Researcher: The target is the outer kinetochore protein DAD2 from Fusarium.

Target sequence: MTPQDTSKTVNSLTIEIGLLKEDIEKQNARLLASKALLEEIMDIIRITTKTADLFKRQSINAESVWASFWGILKECDESIFEMDSVGSGDI

Starting binder: PSEEQRVLMIALSLYRGYLNFVLENYPGLSSSLKSEAYETIRAINIAIRTGASASELRRLKKRVKSLIRKIIREAEENEKKKKKKKKRR

Predicted starting complex, target first:
Amino acid sequence: MTPQDTSKTVNSLTIEIGLLKEDIEKQNARLLASKALLEEIMDIIRITTKTADLFKRQSINAESVWASFWGILKECDESIFEMDSVGSGDI
Amino acid sequence: PSEEQRVLMIALSLYRGYLNFVLENYPGLSSSLKSEAYETIRAINIAIRTGASASELRRLKKRVKSLIRKIIREAEENEKKKKKKKKRR
Repeated sequence: MTPQDTSKTVNSLTIEIGLLKEDIEKQNARLLASKALLEEIMDIIRITTKTADLFKRQSINAESVWASFWGILKECDESIFEMDSVGSGDI
Repeated sequence: PSEEQRVLMIALSLYRGYLNFVLENYPGLSSSLKSEAYETIRAINIAIRTGASASELRRLKKRVKSLIRKIIREAEENEKKKKKKKKRR
């Protein structure tokens, strides 16, 4: 392998490494967004559960909140699923 | 919208659902908190419809969470008053 062939190989690998770093940064951003979403979902579940318990102690029906809550989460999950199915083709 | 905007809009939709549930089912909510809840729901609706920036959505989320803490505190206080009356009987 000549010094010139090594230099061309190093340049090509440098470009590829740069592209891979950009891809990793994009995937990390998506992972952080997913983590943030999970944290918000866990927080609202905690808040809603506490509120439902307080209402039950005061003889107030609280069951309807869960149906609306799951409906919203299902719509979000379907949107995320559709994006993941297309995302492998968008890279 | 950005990934952060999407996460915040989903979170705000869930908090809006919570506020609507409280408004529909909790007669013990003070008129001032009830008015604040309606105003906050309106702000969430506008922010989602107009595609508010991530900065505006973060500020609105902080406002919503502050309101929720007030609602929970009031519900806890009302529950304690109900317990005191029952114990005295």

Modeller: All the structures and binding effects here are computed predictions rather than laboratory measurements.

Researcher: Assume E3Y+Y26V goes into the binder. Is binding predicted to drop?

Modeller: Yes, it is predicted to drop. Binder Y3 rests against target A29 and M83, where E3 made only glancing contacts. Loop residue V26 keeps target F55 but no longer reaches I60, which may be the cost. The starting design remains the current lead.

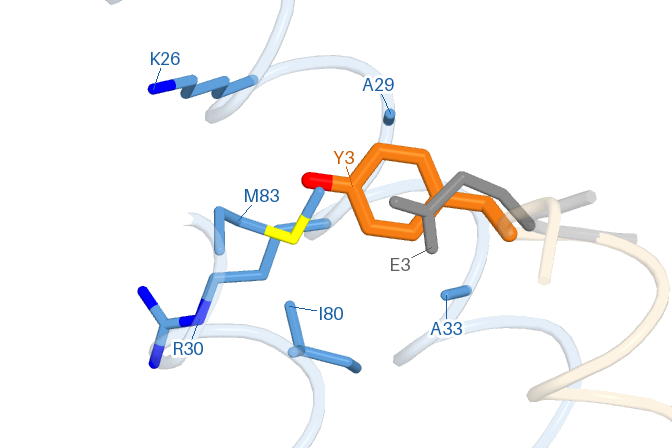
E3Y near target A29, R30, A33 and M83, with the old side chain gray, the new one orange and target residues blue. These views use one predicted model apiece and draw its polar contacts as dashes; only those that persist from model to model count as bonds in the text.

Researcher: Sort K61Q+I68R: predicted stronger binder, weaker binder or no change?

Modeller: Weaker, so it is set aside. Q61 trades a salt bridge to target E40 for a hydrogen bond. R68 keeps target I47 and pairs with D43, but the binder shifts, and its Y15 and K65 lose D43. Disturbing this polar network plausibly hurts.

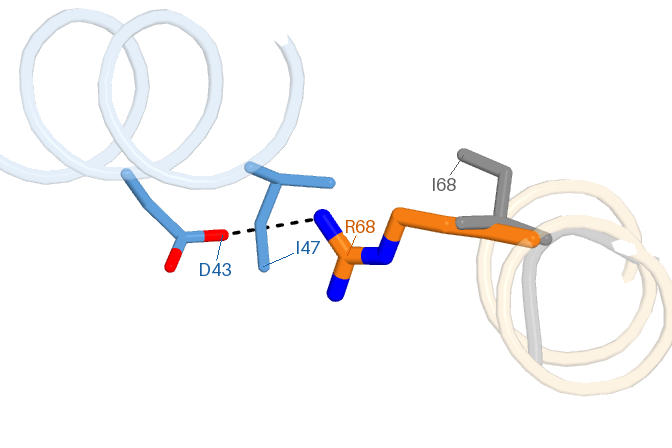
I68R beside target D43 and I47, with the old binder overlaid on the new pose.

Researcher: Say we engineer in I10K+F21L. Predicted gain, loss or no real change?

Modeller: A gain, making this the current lead. K10 keeps target L37 and exchanges C76 for S79. L21 keeps target F55 and moves from A62 and V65 to S68 and I72, while binder S13 and L14 pick up target E75. The smaller leucine may let the first helix settle better, though neither change is tested alone.

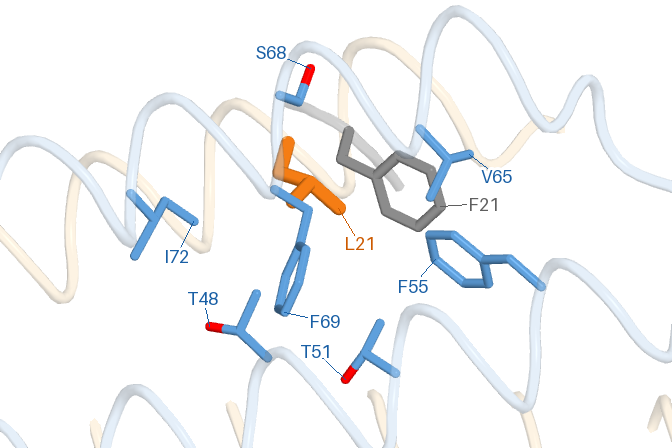
F21L among target F55, V65, S68, F69 and I72.

Researcher: Is the N25V+E76Q variant predicted to bind worse?

Modeller: No, about equally, and the lead stands. V25 gives up hydrogen bonds to target S64 and S68 for nonpolar contact with F55. Q76 stays against target L54 but loses the K50 salt bridge.

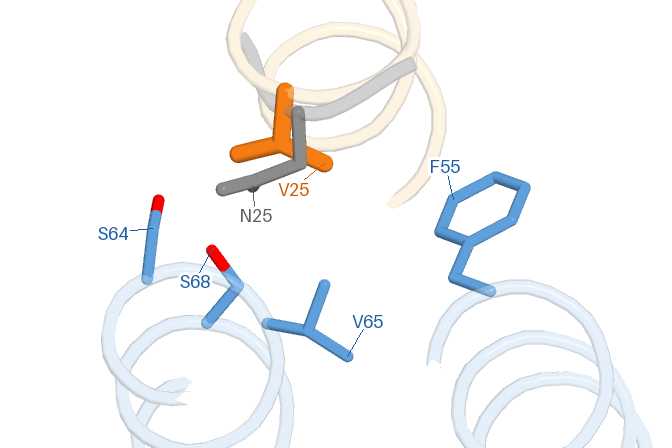
N25V near target F55, S64, V65 and S68.

Researcher: With Y18M+A75W, is binding expected to fall?

Modeller: Yes, sharply, so both are discarded. In the lead, Y18 lies against target I44, I47, T48 and T51, hydrogen-bonding to T51, and A75 sits against L54. The variant has no reliable modelled placement. Losing the ring and hydroxyl, crowding in tryptophan, or both could be responsible.

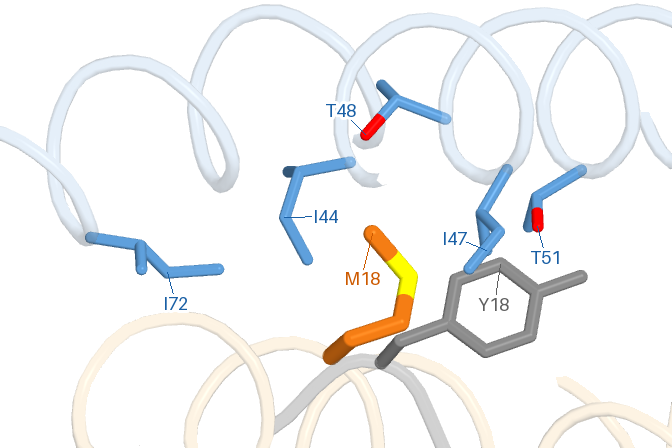
Y18M with target I44, I47, T48, T51 and I72.

Researcher: Where do the predictions put V7S+A75I: stronger, weaker or unchanged?

Modeller: Stronger, and both carry forward. S7 gives up target A36 and L37 but hydrogen-bonds to the A33 backbone. I75 keeps target L54 and its backbone bond to Q58, and adds F55. Either the new polar anchor or the fuller hydrophobic packing could explain it.

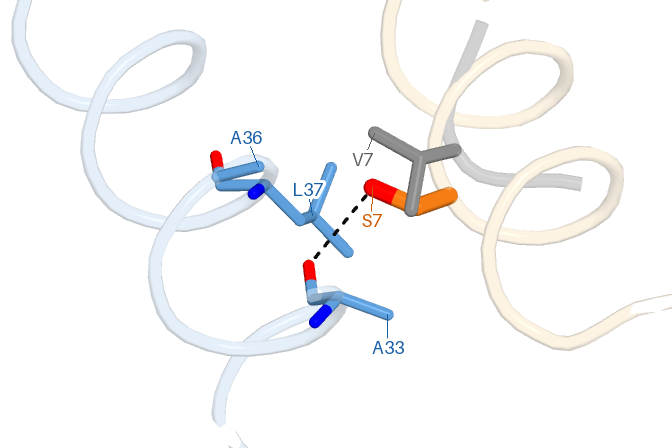
V7S beside target A33, A36 and L37.

Researcher: Say we add E79D+K83Q. Does the model show a gain, a loss or neither?

Modeller: Neither, so the lead stays. D79 retains target R57 and Q58, adding L54 and a salt bridge to R57. Binder position 83 goes from no lasting contact to just brushing R57.

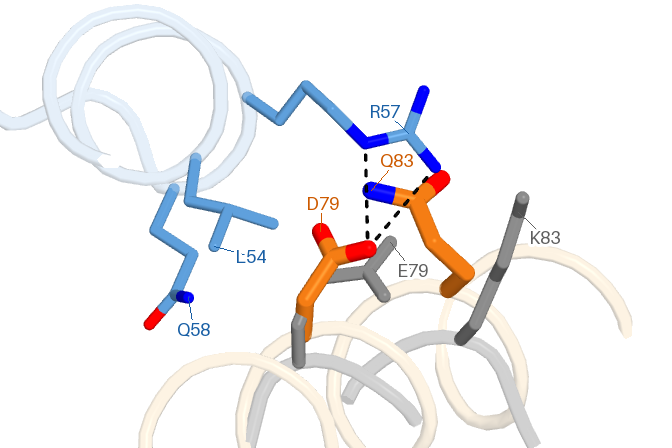
E79D+K83Q near target L54, R57 and Q58.

Researcher: Is P1L+E79D expected to bind worse?

Modeller: No, about equally, and it isn't kept. Neither proline nor leucine at the binder's tip engages the target. D79 again pairs with target R57, although binder K83 now sits near that like charge.

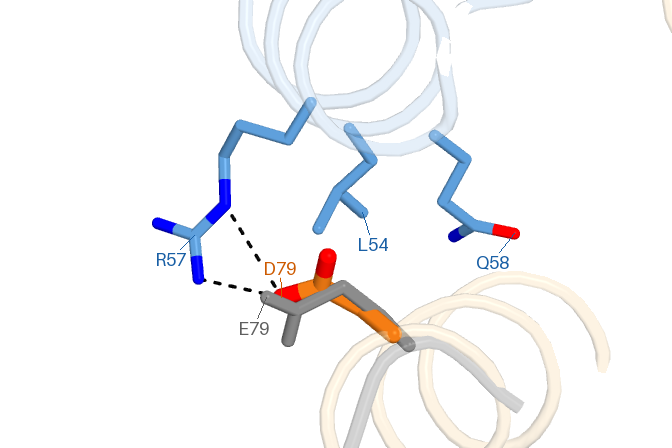
E79D with target L54, R57 and Q58.

Researcher: Assume Y15L+E76H is introduced. Does predicted binding drop?

Modeller: No, it stays level, and so the lead holds. L15 keeps target I44 but cannot make tyrosine's hydrogen bonds to E40 and D43. H76 loses the bridge to target K50 and only grazes L54. Those polar links appear dispensable.

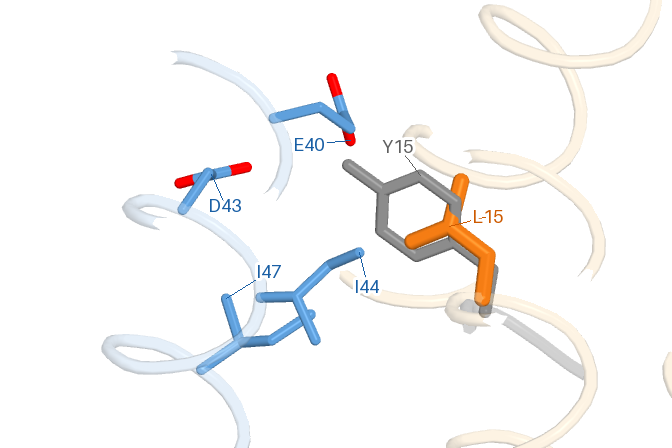
Y15L beside target E40, D43, I44 and I47.

Researcher: Sort E3N+Y15H: predicted stronger, weaker or no change?

Modeller: No change, and neither is retained. N3 touches target R30 without glutamate's salt bridge. H15, like leucine, loses the bonds to target E40 and D43 while keeping I44, perhaps the contact that counts more.

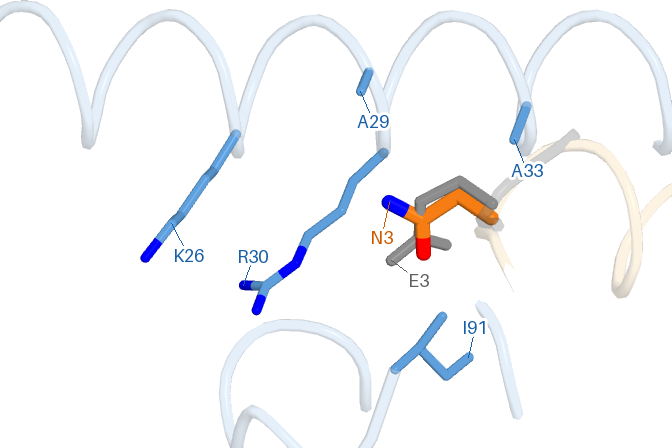
E3N near target A29, R30 and A33.

Researcher: Say we make E79D alone. Predicted gain, loss or no real change?

Modeller: No real change, so E79 stays. The shorter acid again bridges to target R57 and touches L54. An exposed ion pair competes with water, which may be why it earns so little.

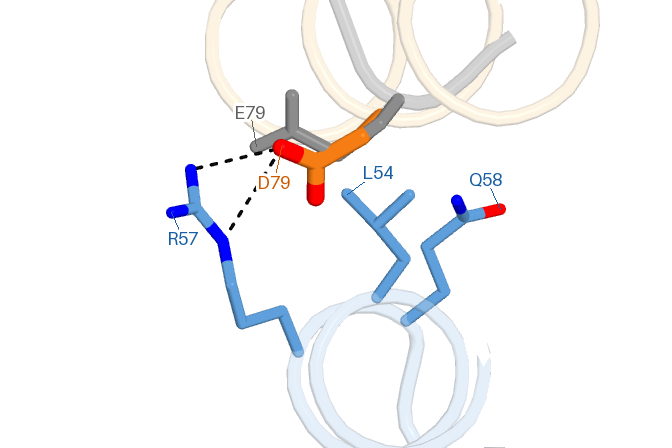
E79D facing target L54, R57 and Q58.

Researcher: Is Y15R predicted to bind worse?

Modeller: No, about equally, leaving the lead as it is. R15 keeps target I44 and replaces the hydrogen bonds to E40 and D43 with salt bridges. Binder K65 loses its own bridge to D43, so the two cations may simply be competing.

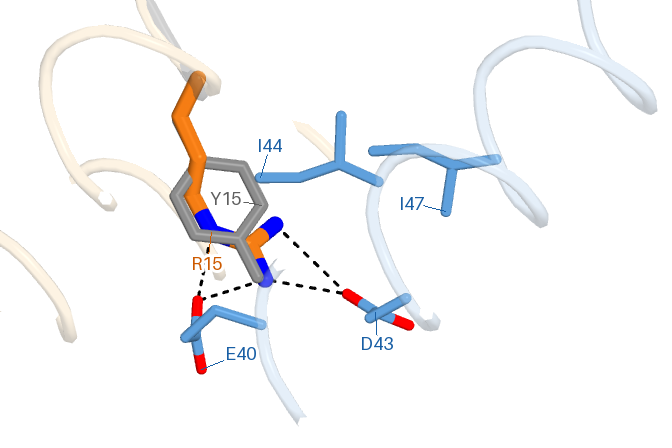
Y15R beside target E40, D43, I44 and I47.

Researcher: Assume G17S goes in. Is binding predicted to drop?

Modeller: No, it is predicted to rise, and this becomes the current lead. Glycine only skims target I72, whereas serine hydrogen-bonds to E75, and binder L21 gains target F69. With a single change, the credit is serine's, probably through that bond and perhaps by steadying the helix.

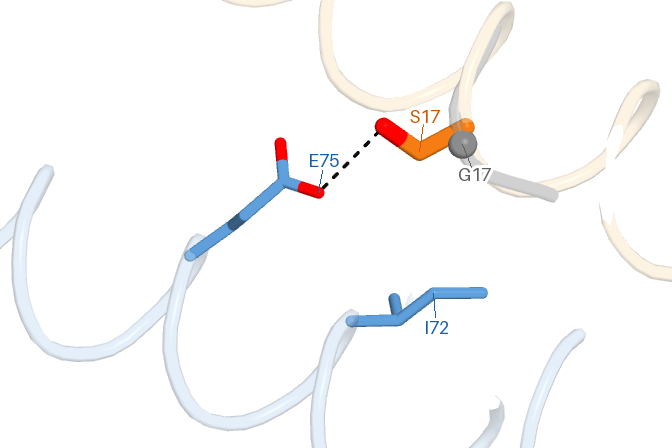
G17S near target I72 and E75.

Researcher: Which is K10P in the model: stronger, weaker or unchanged?

Modeller: Unchanged, so K10 stays. Proline keeps target L37 but loses S79, and binder S7 loses its bond to target A33. Proline usually strains a helix, and the contacts don't explain why it is tolerated here.

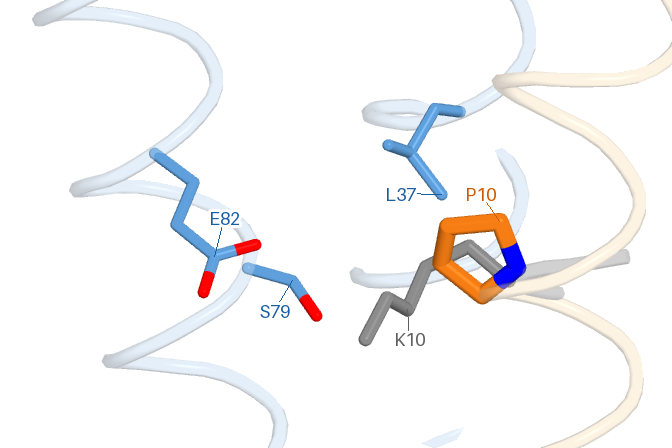
K10P near target L37, S79 and E82.

Researcher: Say we engineer in E3Q+N25Y. Predicted gain, loss or neither?

Modeller: Neither, and the lead stands. Q3 still touches target R30 but loses the salt bridge and A29. Y25 keeps target V65 and adds S64, with no evident net benefit from the larger ring.

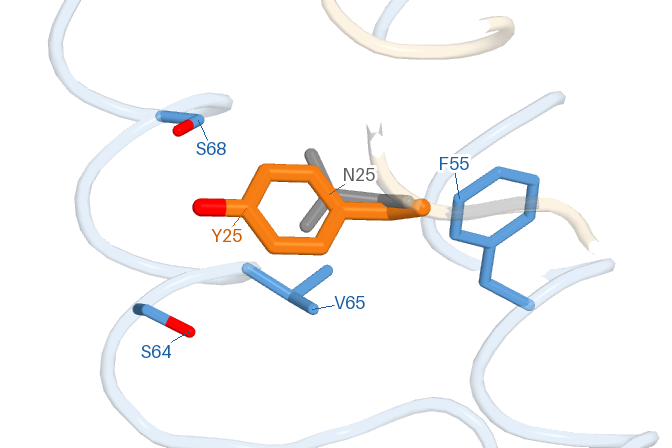
N25Y near target F55, S64, V65 and S68.

Researcher: Is Y26S+E76W expected to bind worse?

Modeller: Yes, worse, so it is dropped. S26 keeps target F55 but loses I60 and the hydrogen bond to Q58. W76 rests on target L54 without the K50 bridge. Earlier steps tolerate losing that bridge, so suspicion falls on shortening Y26, though tryptophan's bulk may contribute.

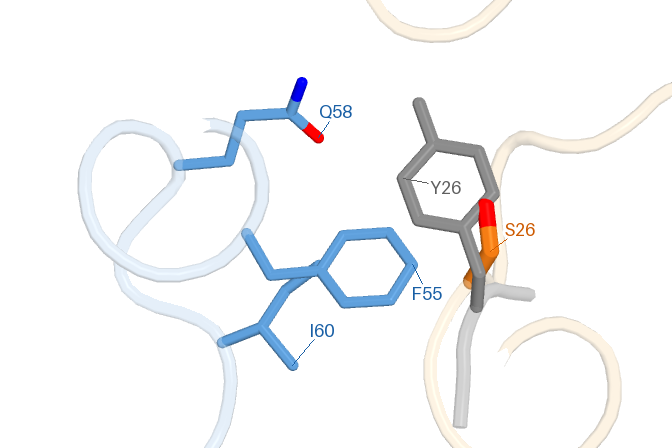
Y26S beside target F55, Q58 and I60.

Researcher: Which design is best overall?

Modeller: The one carrying V7S+I10K+G17S+F21L+A75I, which is predicted to bind far better than the start, with a confidently modelled interface.

Final binder: PSEEQRSLMKALSLYRSYLNLVLENYPGLSSSLKSEAYETIRAINIAIRTGASASELRRLKKRVKSLIRKIIREIEENEKKKKKKKKRR

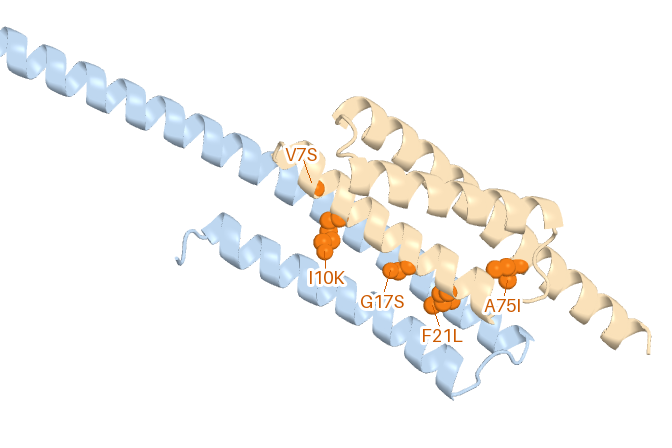
The final complex, with the target pale blue, the binder pale orange and side chains that differ from the start as orange spheres.

Researcher: What does this target want from a binder?

Modeller: The predictions favor a hydrophobic core supplied by the binder's first and third helices. Binder L14 covers target I44, Y18 meets I47 and T51, and L21 fits among F55, F69 and I72. Binder I68, I72 and I75 add aliphatic contact along target I47 to L54, and the long aromatic Y26 reaches F55 and I60.

Around that core, they favor a small hydrogen-bond donor at binder 17 for target E75, the clearest single gain, and possibly another at 7 for the A33 backbone. Binder K61 and K65 suit the target's acidic E40 and D43. Binder positions 3, 10, 15, 25, 76 and 79 accept some variation, and extra salt bridges from 15 or 79 bring no predicted benefit.

The predictions argue against shortening binder Y26, replacing Y18 while putting tryptophan at 75, or neutralizing K61 while charging position 68. Each warning comes from paired changes, so the blame on any single residue remains an inference.